A binder at this site on the nitrate reductase molybdenum cofactor assembly chaperone from Thermaceae faces a mixed chemical problem. Helices present largely nonpolar side chains, while neighbouring loops expose backbone groups and two acidic residues. Covering the nonpolar surface releases water favourably, but burying polar groups is costly unless they find new partners.

Target sequence: MNPNPTLKTLALAFEYPRQGSLGVLWEQTHSLPYTPAKLHLERFLKAVSQLKLSEREELHTRTLDLSPLFAPYVGFAVYGEDYRRGAFMAALNREMQGLGLELRGELPDHLAVVLNYLALAPEPLPELMELLEPALAAMCKTLKTMEPDNPYLHLLEAVRQAVRELPKAKAQDQAQRSPWPSLGAQSSPGGGIR

Starting nanobody (VHH) sequence: QLQLVESGGGLVQAGGSLRLSCTASGFTNYMGWFRQGPGKEREFVASIGSIVRSTNYADSVKGRFTISRDNAKNTLYLQMNSLKSEDTAVYYCAASISVGNIKSSDPESYQYWGKGTRVTVSS

The two are predicted to dock like this:
Amino acid sequence: MNPNPTLKTLALAFEYPRQGSLGVLWEQTHSLPYTPAKLHLERFLKAVSQLKLSEREELHTRTLDLSPLFAPYVGFAVYGEDYRRGAFMAALNREMQGLGLELRGELPDHLAVVLNYLALAPEPLPELMELLEPALAAMCKTLKTMEPDNPYLHLLEAVRQAVRELPKAKAQDQAQRSPWPSLGAQSSPGGGIR
Amino acid sequence: QLQLVESGGGLVQAGGSLRLSCTASGFTNYMGWFRQGPGKEREFVASIGSIVRSTNYADSVKGRFTISRDNAKNTLYLQMNSLKSEDTAVYYCAASISVGNIKSSDPESYQYWGKGTRVTVSS
């Protein structure tokens, strides 16, 4: 099974911008299947294409690295101080080591690391699949409150669409939680951890 | 812009109960209750997250107070039982929009605050 190219490109789009990186992102995005995720990724790329490299660097830093209110970590978005984040990250790390995924000094619940994992994993960790939508929803809402015109809102929405395009969990999840919405319905963040 | 409105404060006898409410006008990720007694600094009471509803309590209220939230109504609650005179304070609702490092007992983690509701516990 080839890695999911949409998820790989989305992970790349979270990297610190460098000379030439925007051209690589456009090239990879052009080759993606025509999906809602691609549409939102193109909106992100159009918005950041209006910026010089130094302005893209500053945008990345203020949004993803140095924000006092926003950090793109799935476990933080959901668990915060709860001890279950540590257990969640340990489970993710075991999955990622089994796939040979390089974390490059980052925590396993960082969104870019998670996207690379999802691009490779044939059966992703079930806890991650339950937490992604509520985590991404919280990220989008916080960033919109902080900076409503921030281009990274388009990138986060592209991630939400790409996650919705993933195959649904096995049928046993039907009895205990909603199936993945493919249209206008969304899972509530309520219902908690299992 | 986000507004927090508390209600439910009042006068109650020691050993009694009160339920505080706080309604938020928009998105919150964490909500909490803080209190300020006469001549004291504002102190943490309890907090709750939105997604997994993880709770945290100050030691002085554990077992007596219960925090809860209704995300559909954007409403936070504090059920206060077995009230003591030292629980007399102005109780403040607080909210955080952070999706990152938050220490829920730290008032600096919260960007929005209500005006407070007074609880008086008499002997």

Residues are numbered sequentially along each chain, not by an antibody convention. However plausible, the structures and binding effects here are predictions, not measurements. Every substitution is in the binder, and each mutant is built on and compared with the template, the best design so far.

## Mutant 1

Is the serine 54 to arginine mutant predicted to bind more strongly than the template?

Result: No, far more weakly. Ser54 lies against target Asp82 and hydrogen-bonds to it, whereas the mutant has no reliable placement. Arginine complements the acid's charge, but probably needs more room than it finds here.

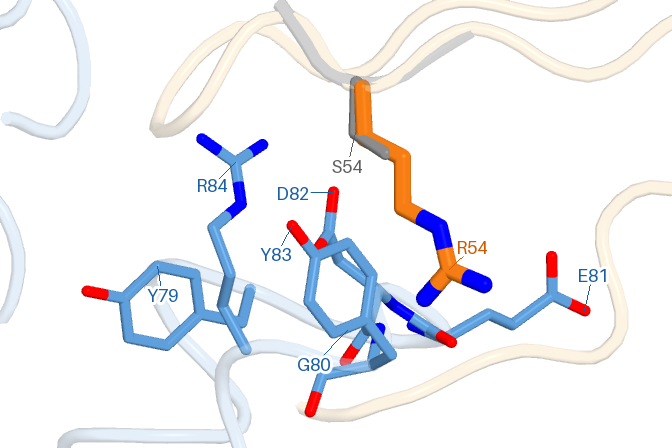
Serine 54 (gray) to arginine (orange), overlaid on the template's pose, with target Tyr79 through Arg84 (blue). Each close-up shows one of several predicted models, with close polar atoms joined by dashes; the text counts only contacts that most of the models share.

## Mutant 2

Would lysine 103 to tyrosine weaken predicted binding, or strengthen it?

Result: Weaken it, most likely. Lys103 only grazes target Glu81, and with tyrosine the binding geometry becomes uncertain. Lysine's positive charge may help near this acid even without close contact.

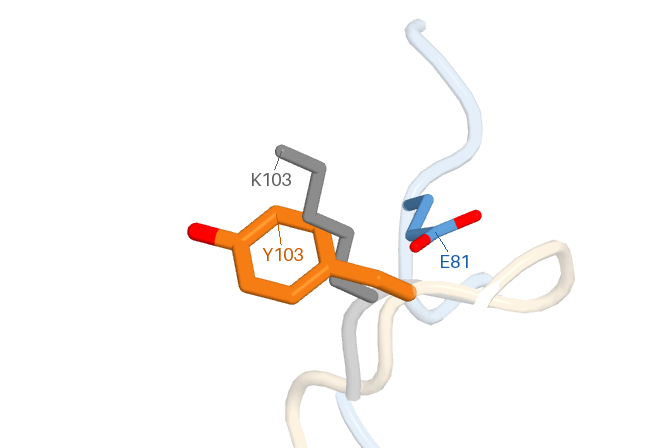
Lysine 103 to tyrosine, beside target Glu81.

## Mutant 3

Is serine 98 to threonine expected to harm binding?

Result: Yes, severely. Ser98 rests on target Leu69 and hydrogen-bonds to its backbone. Threonine keeps the hydroxyl, yet no convincing complex forms, suggesting that its extra methyl crowds the contact or distorts the binder's loop.

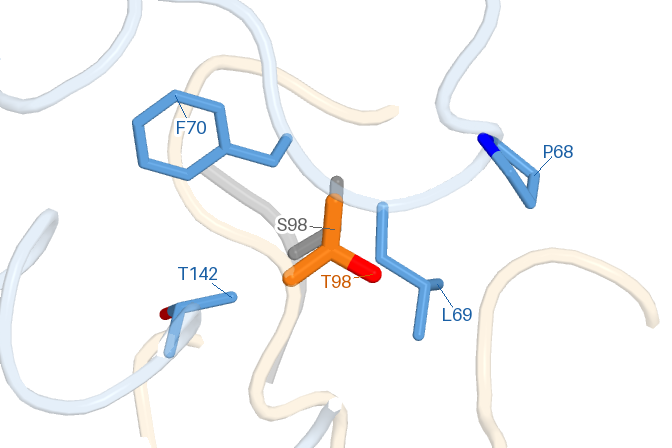
Serine 98 to threonine, overlaid on the template's pose, with target Pro68, Leu69, Phe70 and Thr142.

## Mutant 4

Does serine 104 to tyrosine give a stronger predicted binder?

Result: No, a much weaker one. Ser104 hydrogen-bonds to target Glu81 through both backbone and side chain. The mutant cannot be placed reliably, perhaps because the ring carries its hydroxyl too far out for that arrangement.

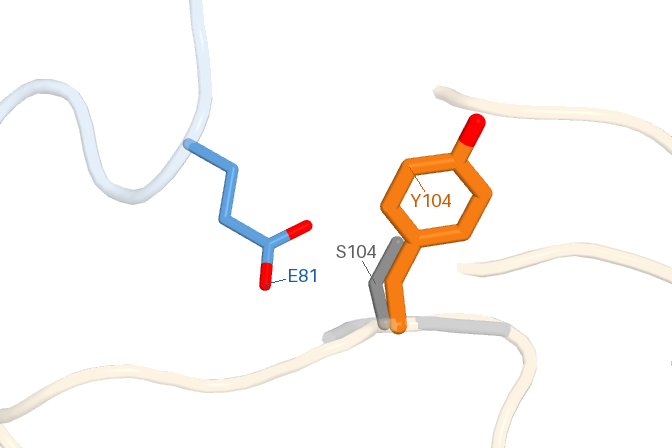
Serine 104 to tyrosine, beside target Glu81.

## Mutant 5

Would tyrosine 30 to valine make modelled binding weaker, or stronger?

Result: Far weaker, most likely. Tyr30 hydrogen-bonds to the backbone of target Gly80. Valine has neither the reach nor the hydroxyl, which may explain why the mutant finds no well-defined position.

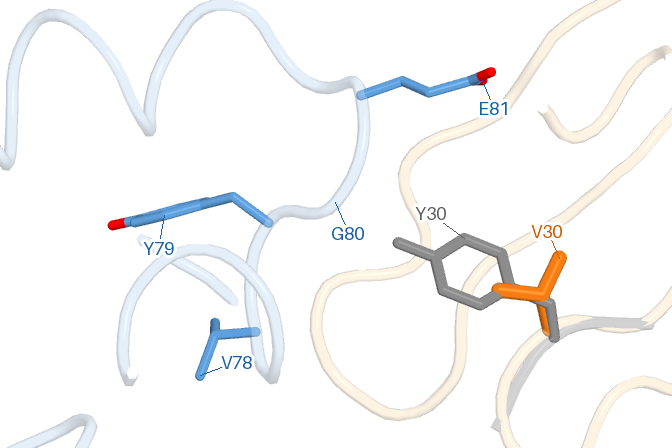
Tyrosine 30 to valine, overlaid on the template's pose, with target Val78 through Glu81.

## Mutant 6

Are valine 52 to tryptophan and serine 54 to lysine together expected to harm binding?

Result: Yes, greatly. Val52 fits against target Val78 and Tyr79, and Ser54 bonds to target Asp82. The mutant's contacts are uncertain. Both replacements are larger, so crowding is plausible, but neither can be singled out.

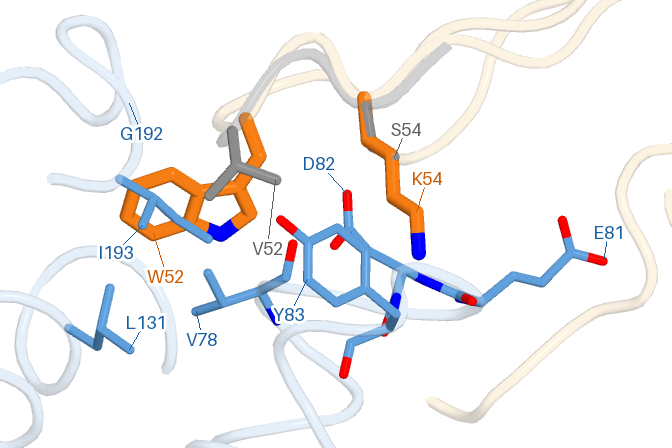
Valine 52 to tryptophan and serine 54 to lysine, overlaid on the template's pose, near target Val78, Asp82 and Leu131.

## Mutant 7

Is the isoleucine 102 to valine mutant a stronger predicted binder than the template?

Result: Yes, stronger. Ile102 just brushes target Glu81, while Val102 settles against target Phe76. Being one carbon smaller may let it fit against the aromatic ring. This mutant becomes the template.

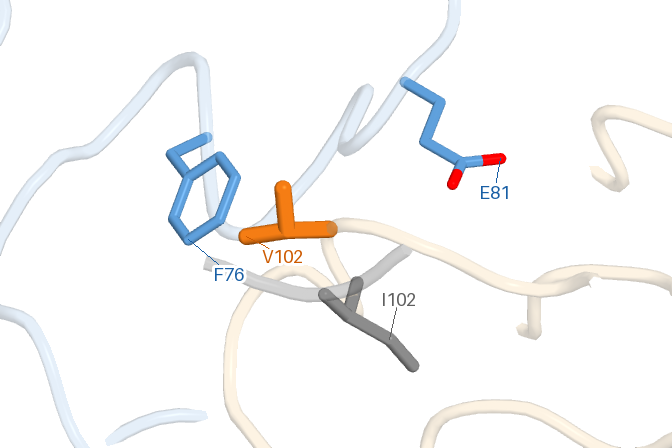
Isoleucine 102 to valine, with target Phe76 and Glu81.

## Mutant 8

Would serine 54 to proline lower predicted affinity, or raise it?

Result: Probably neither; the two are roughly equal. In this template Ser54 hydrogen-bonds to target Asp82 and Arg84. Proline keeps only the packing against Asp82, the binder shifts, and its Ser104 loses a hydrogen bond to target Glu81. The compact, rigid ring may offset these losses. The template is unchanged.

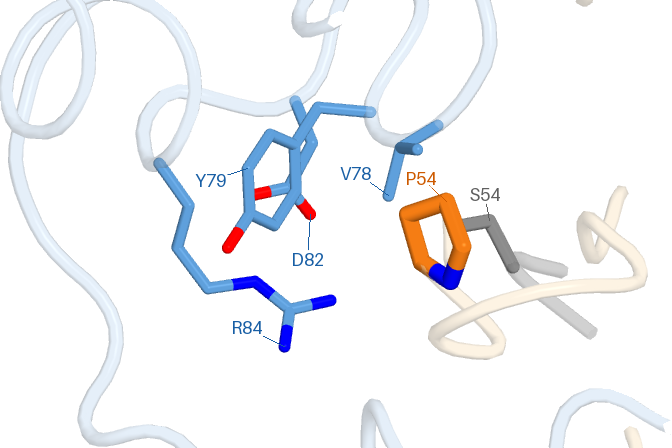
Serine 54 to proline, with target Val78, Tyr79, Asp82 and Arg84.

## Mutant 9

Is asparagine 101 to tyrosine predicted to harm binding?

Result: No, it is expected to help greatly. In the template Asn101 only skims target Glu81, whereas Tyr101 lies against target Phe76, a natural partner for an aromatic ring.

Nearby, binder Val99 and Gly100 gain backbone-to-backbone hydrogen bonds with target Ala77 and Leu69, respectively, and binder Ile97 gains packing against target Thr142. Although binder Val52 loses contact with target Arg84, tyrosine appears to seat its whole loop better. This mutant becomes the template.

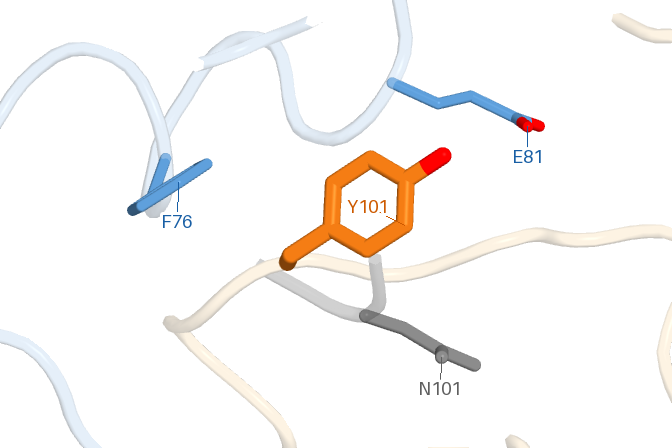
Asparagine 101 to tyrosine, with target Phe76 and Glu81.

## Mutant 10

Do serine 50 to valine and glutamine 111 to tyrosine together strengthen predicted binding?

Result: No, they weaken it sharply. Ser50 has no lasting target contact, while Gln111 leans on target Leu69. The mutant yields no dependable complex, so the contacts cannot show which substitution is responsible.

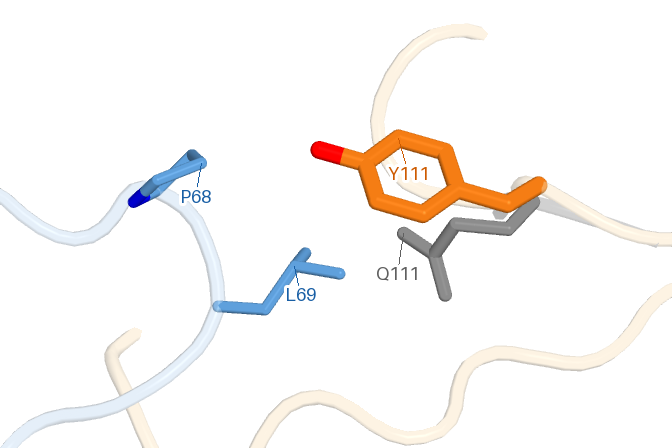
Glutamine 111 to tyrosine, overlaid on the template's pose, with target Pro68 and Leu69.

## Mutant 11

Would tyrosine 30 to valine with glycine 100 to phenylalanine make computed binding weaker, or stronger?

Result: Much weaker, most likely. Val30 loses the hydrogen bond that Tyr30 now makes to the backbone of target Tyr79. Phe100 reaches target Ala71 and Phe76 but gives up glycine's backbone bond to Leu69. Binder Asn29 also loses its bond to target Ala77, and binder Ile97 its packing against target Thr142.

The added nonpolar contact apparently cannot repay these losses. Val30 is already damaging alone in mutant 5, so the effect of Phe100 remains unresolved.

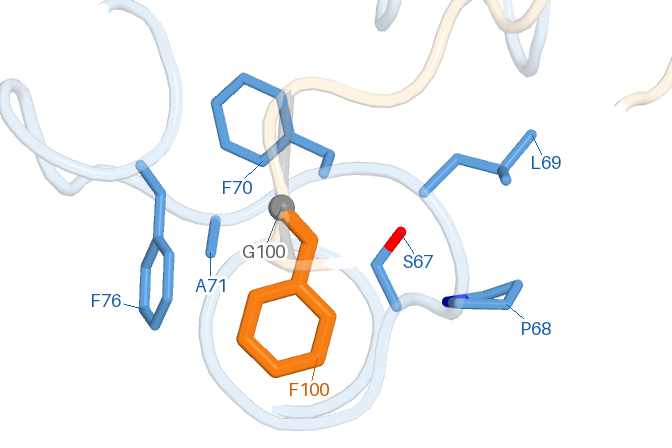
Glycine 100 to phenylalanine, with target Ser67 through Ala71 and Phe76.

## Mutant 12

Is glutamate 108 to serine expected to harm binding?

Result: No, it is likely neutral. Neither residue makes steady contact with the target, so the charge here seems to matter little. The template keeps Glu108.

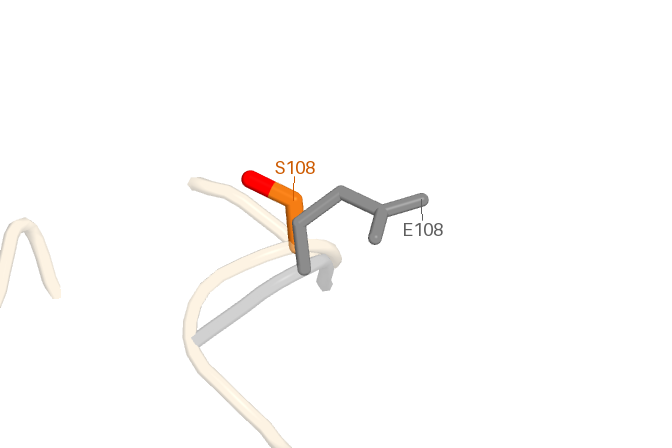
Glutamate 108 to serine, with no target residue close enough to draw.

## Mutant 13

Does valine 52 to glycine with arginine 53 to glutamate give a stronger predicted binder?

Result: No, a far weaker one, with no clear docking position. Glycine removes the side chain that meets target Val78 and Tyr79. Arg53 has no persistent contact, but reversing its charge could be unfavourable at a site bearing acids. Either substitution, or both, may be at fault.

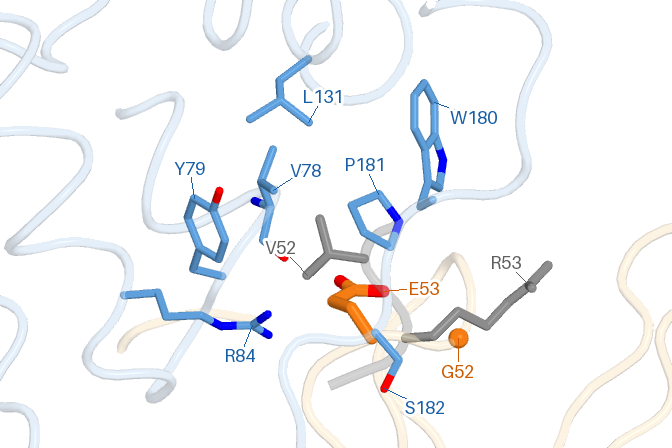
Valine 52 to glycine and arginine 53 to glutamate, overlaid on the template's pose, near target Val78, Tyr79, Arg84 and Leu131.

## Mutant 14

Would serine 54 to proline with valine 102 to isoleucine weaken predicted binding, or strengthen it?

Result: Strengthen it, most likely. Pro54 stays against target Asp82 but forfeits serine's hydrogen bonds to Asp82 and Arg84. Val102 by now only grazes target Glu81, and Ile102 lightly touches both Gly80 and Glu81.

These contacts do not explain the gain. Proline alone is neutral in mutant 8 and valine beats isoleucine in mutant 7, so context seems to matter: with binder Tyr101 on target Phe76, valine may have lost its advantage. Both substitutions enter the template.

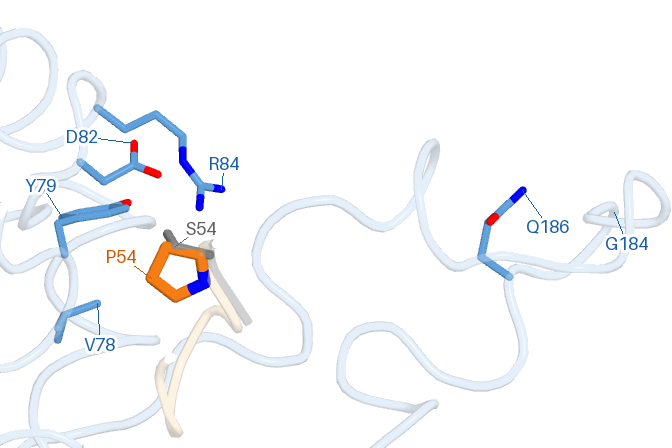
Serine 54 to proline, near target Val78, Tyr79, Asp82 and Arg84.

## Mutant 15

Is glutamine 111 to arginine predicted to harm binding?

Result: Yes, badly. Both side chains lie against target Leu69, and binder Ser98 gains a hydrogen bond to that residue's backbone. However, binder Asn29 and Tyr30 lose their bonds to the backbones of target Ala77 and Tyr79. The longer, charged side chain may disturb how the rest of the binder sits.

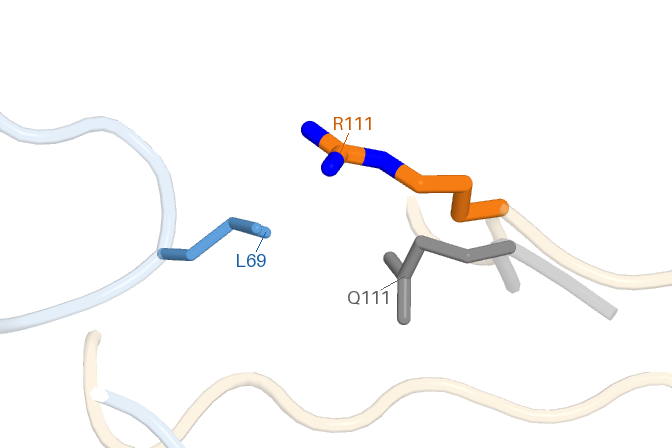
Glutamine 111 to arginine, beside target Leu69.

## Mutant 16

Is the isoleucine 51 to methionine mutant expected to bind more strongly than the template?

Result: No, far more weakly. Ile51 bridges target Val78 and Pro134, while the mutant has no trustworthy placement. Both residues are nonpolar, so isoleucine's branched shape probably suits this patch better than a longer, flexible chain.

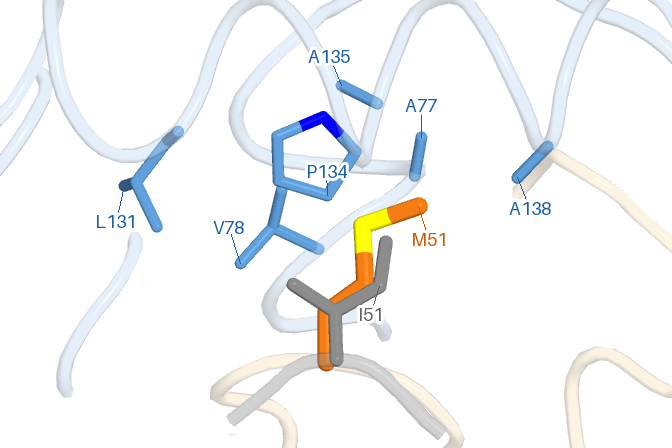
Isoleucine 51 to methionine, overlaid on the template's pose, near target Val78, Leu131, Pro134 and Ala138.

## Mutant 17

Would glutamine 111 to serine lower computed affinity, or raise it?

Result: Lower it greatly, most likely. Gln111 rests against target Leu69, while Ser111 keeps no steady contact. Serine is presumably too short to cover the leucine. The template keeps glutamine.

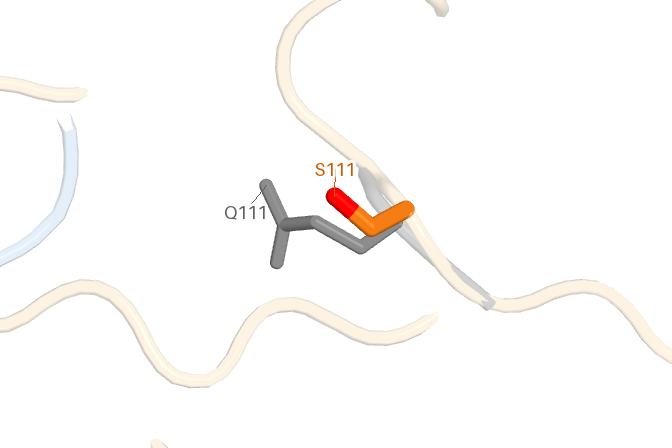
Glutamine 111 to serine, with the template overlaid on the mutant's pose and no target residue close enough to draw.

## What this target wants

The best design is mutant 14, predicted to bind far better than the start. It differs by serine 54 to proline and asparagine 101 to tyrosine, position 102 having returned to isoleucine.

Final sequence: QLQLVESGGGLVQAGGSLRLSCTASGFTNYMGWFRQGPGKEREFVASIGSIVRPTNYADSVKGRFTISRDNAKNTLYLQMNSLKSEDTAVYYCAASISVGYIKSSDPESYQYWGKGTRVTVSS

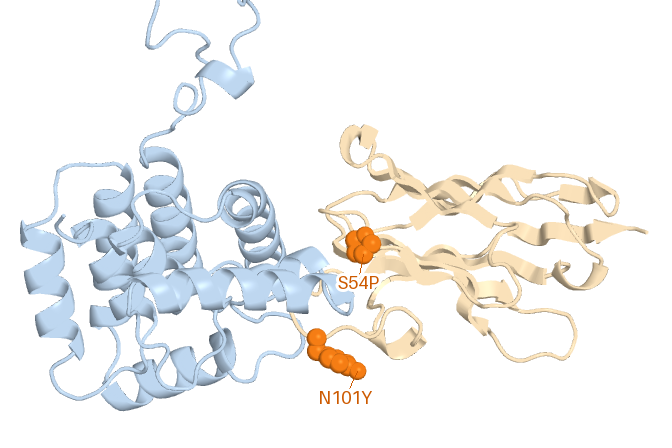
The final complex, with the target pale blue, the binder pale orange and side chains that differ from the start as orange spheres.

The predictions favour a binder loop, residues 97 to 101, fitted closely to the target. Ile97 covers target Leu69, Thr142 and Thr145, and Val99 nestles among target Phe70, Ala77, Ala138, Met139 and Thr142. Val99 and Gly100 both pair with the backbone of target Leu69. Position 98 prefers serine to threonine, and an aromatic tyrosine at 101, against target Phe76, gives the clearest gain.

Around this loop, the favoured binder places branched nonpolar Ile51 and Val52 on the patch around target Val78, and Phe27 against target Ala138 and Lys141. Its Asn29 and Tyr30 hydrogen-bond to the target backbone, and its mid-length, neutral Gln111 reaches target Leu69. Compact residues suit the target's acids: proline or serine at 54 beside Asp82, and serine at 104 bonding to Glu81.

The predictions disfavour bulk at binder positions 54, 98 and 104, tyrosine in place of Lys103, valine at 30, methionine at 51, and arginine or serine at 111. Matching charge or hydrophobicity appears insufficient here unless the side chain also fits.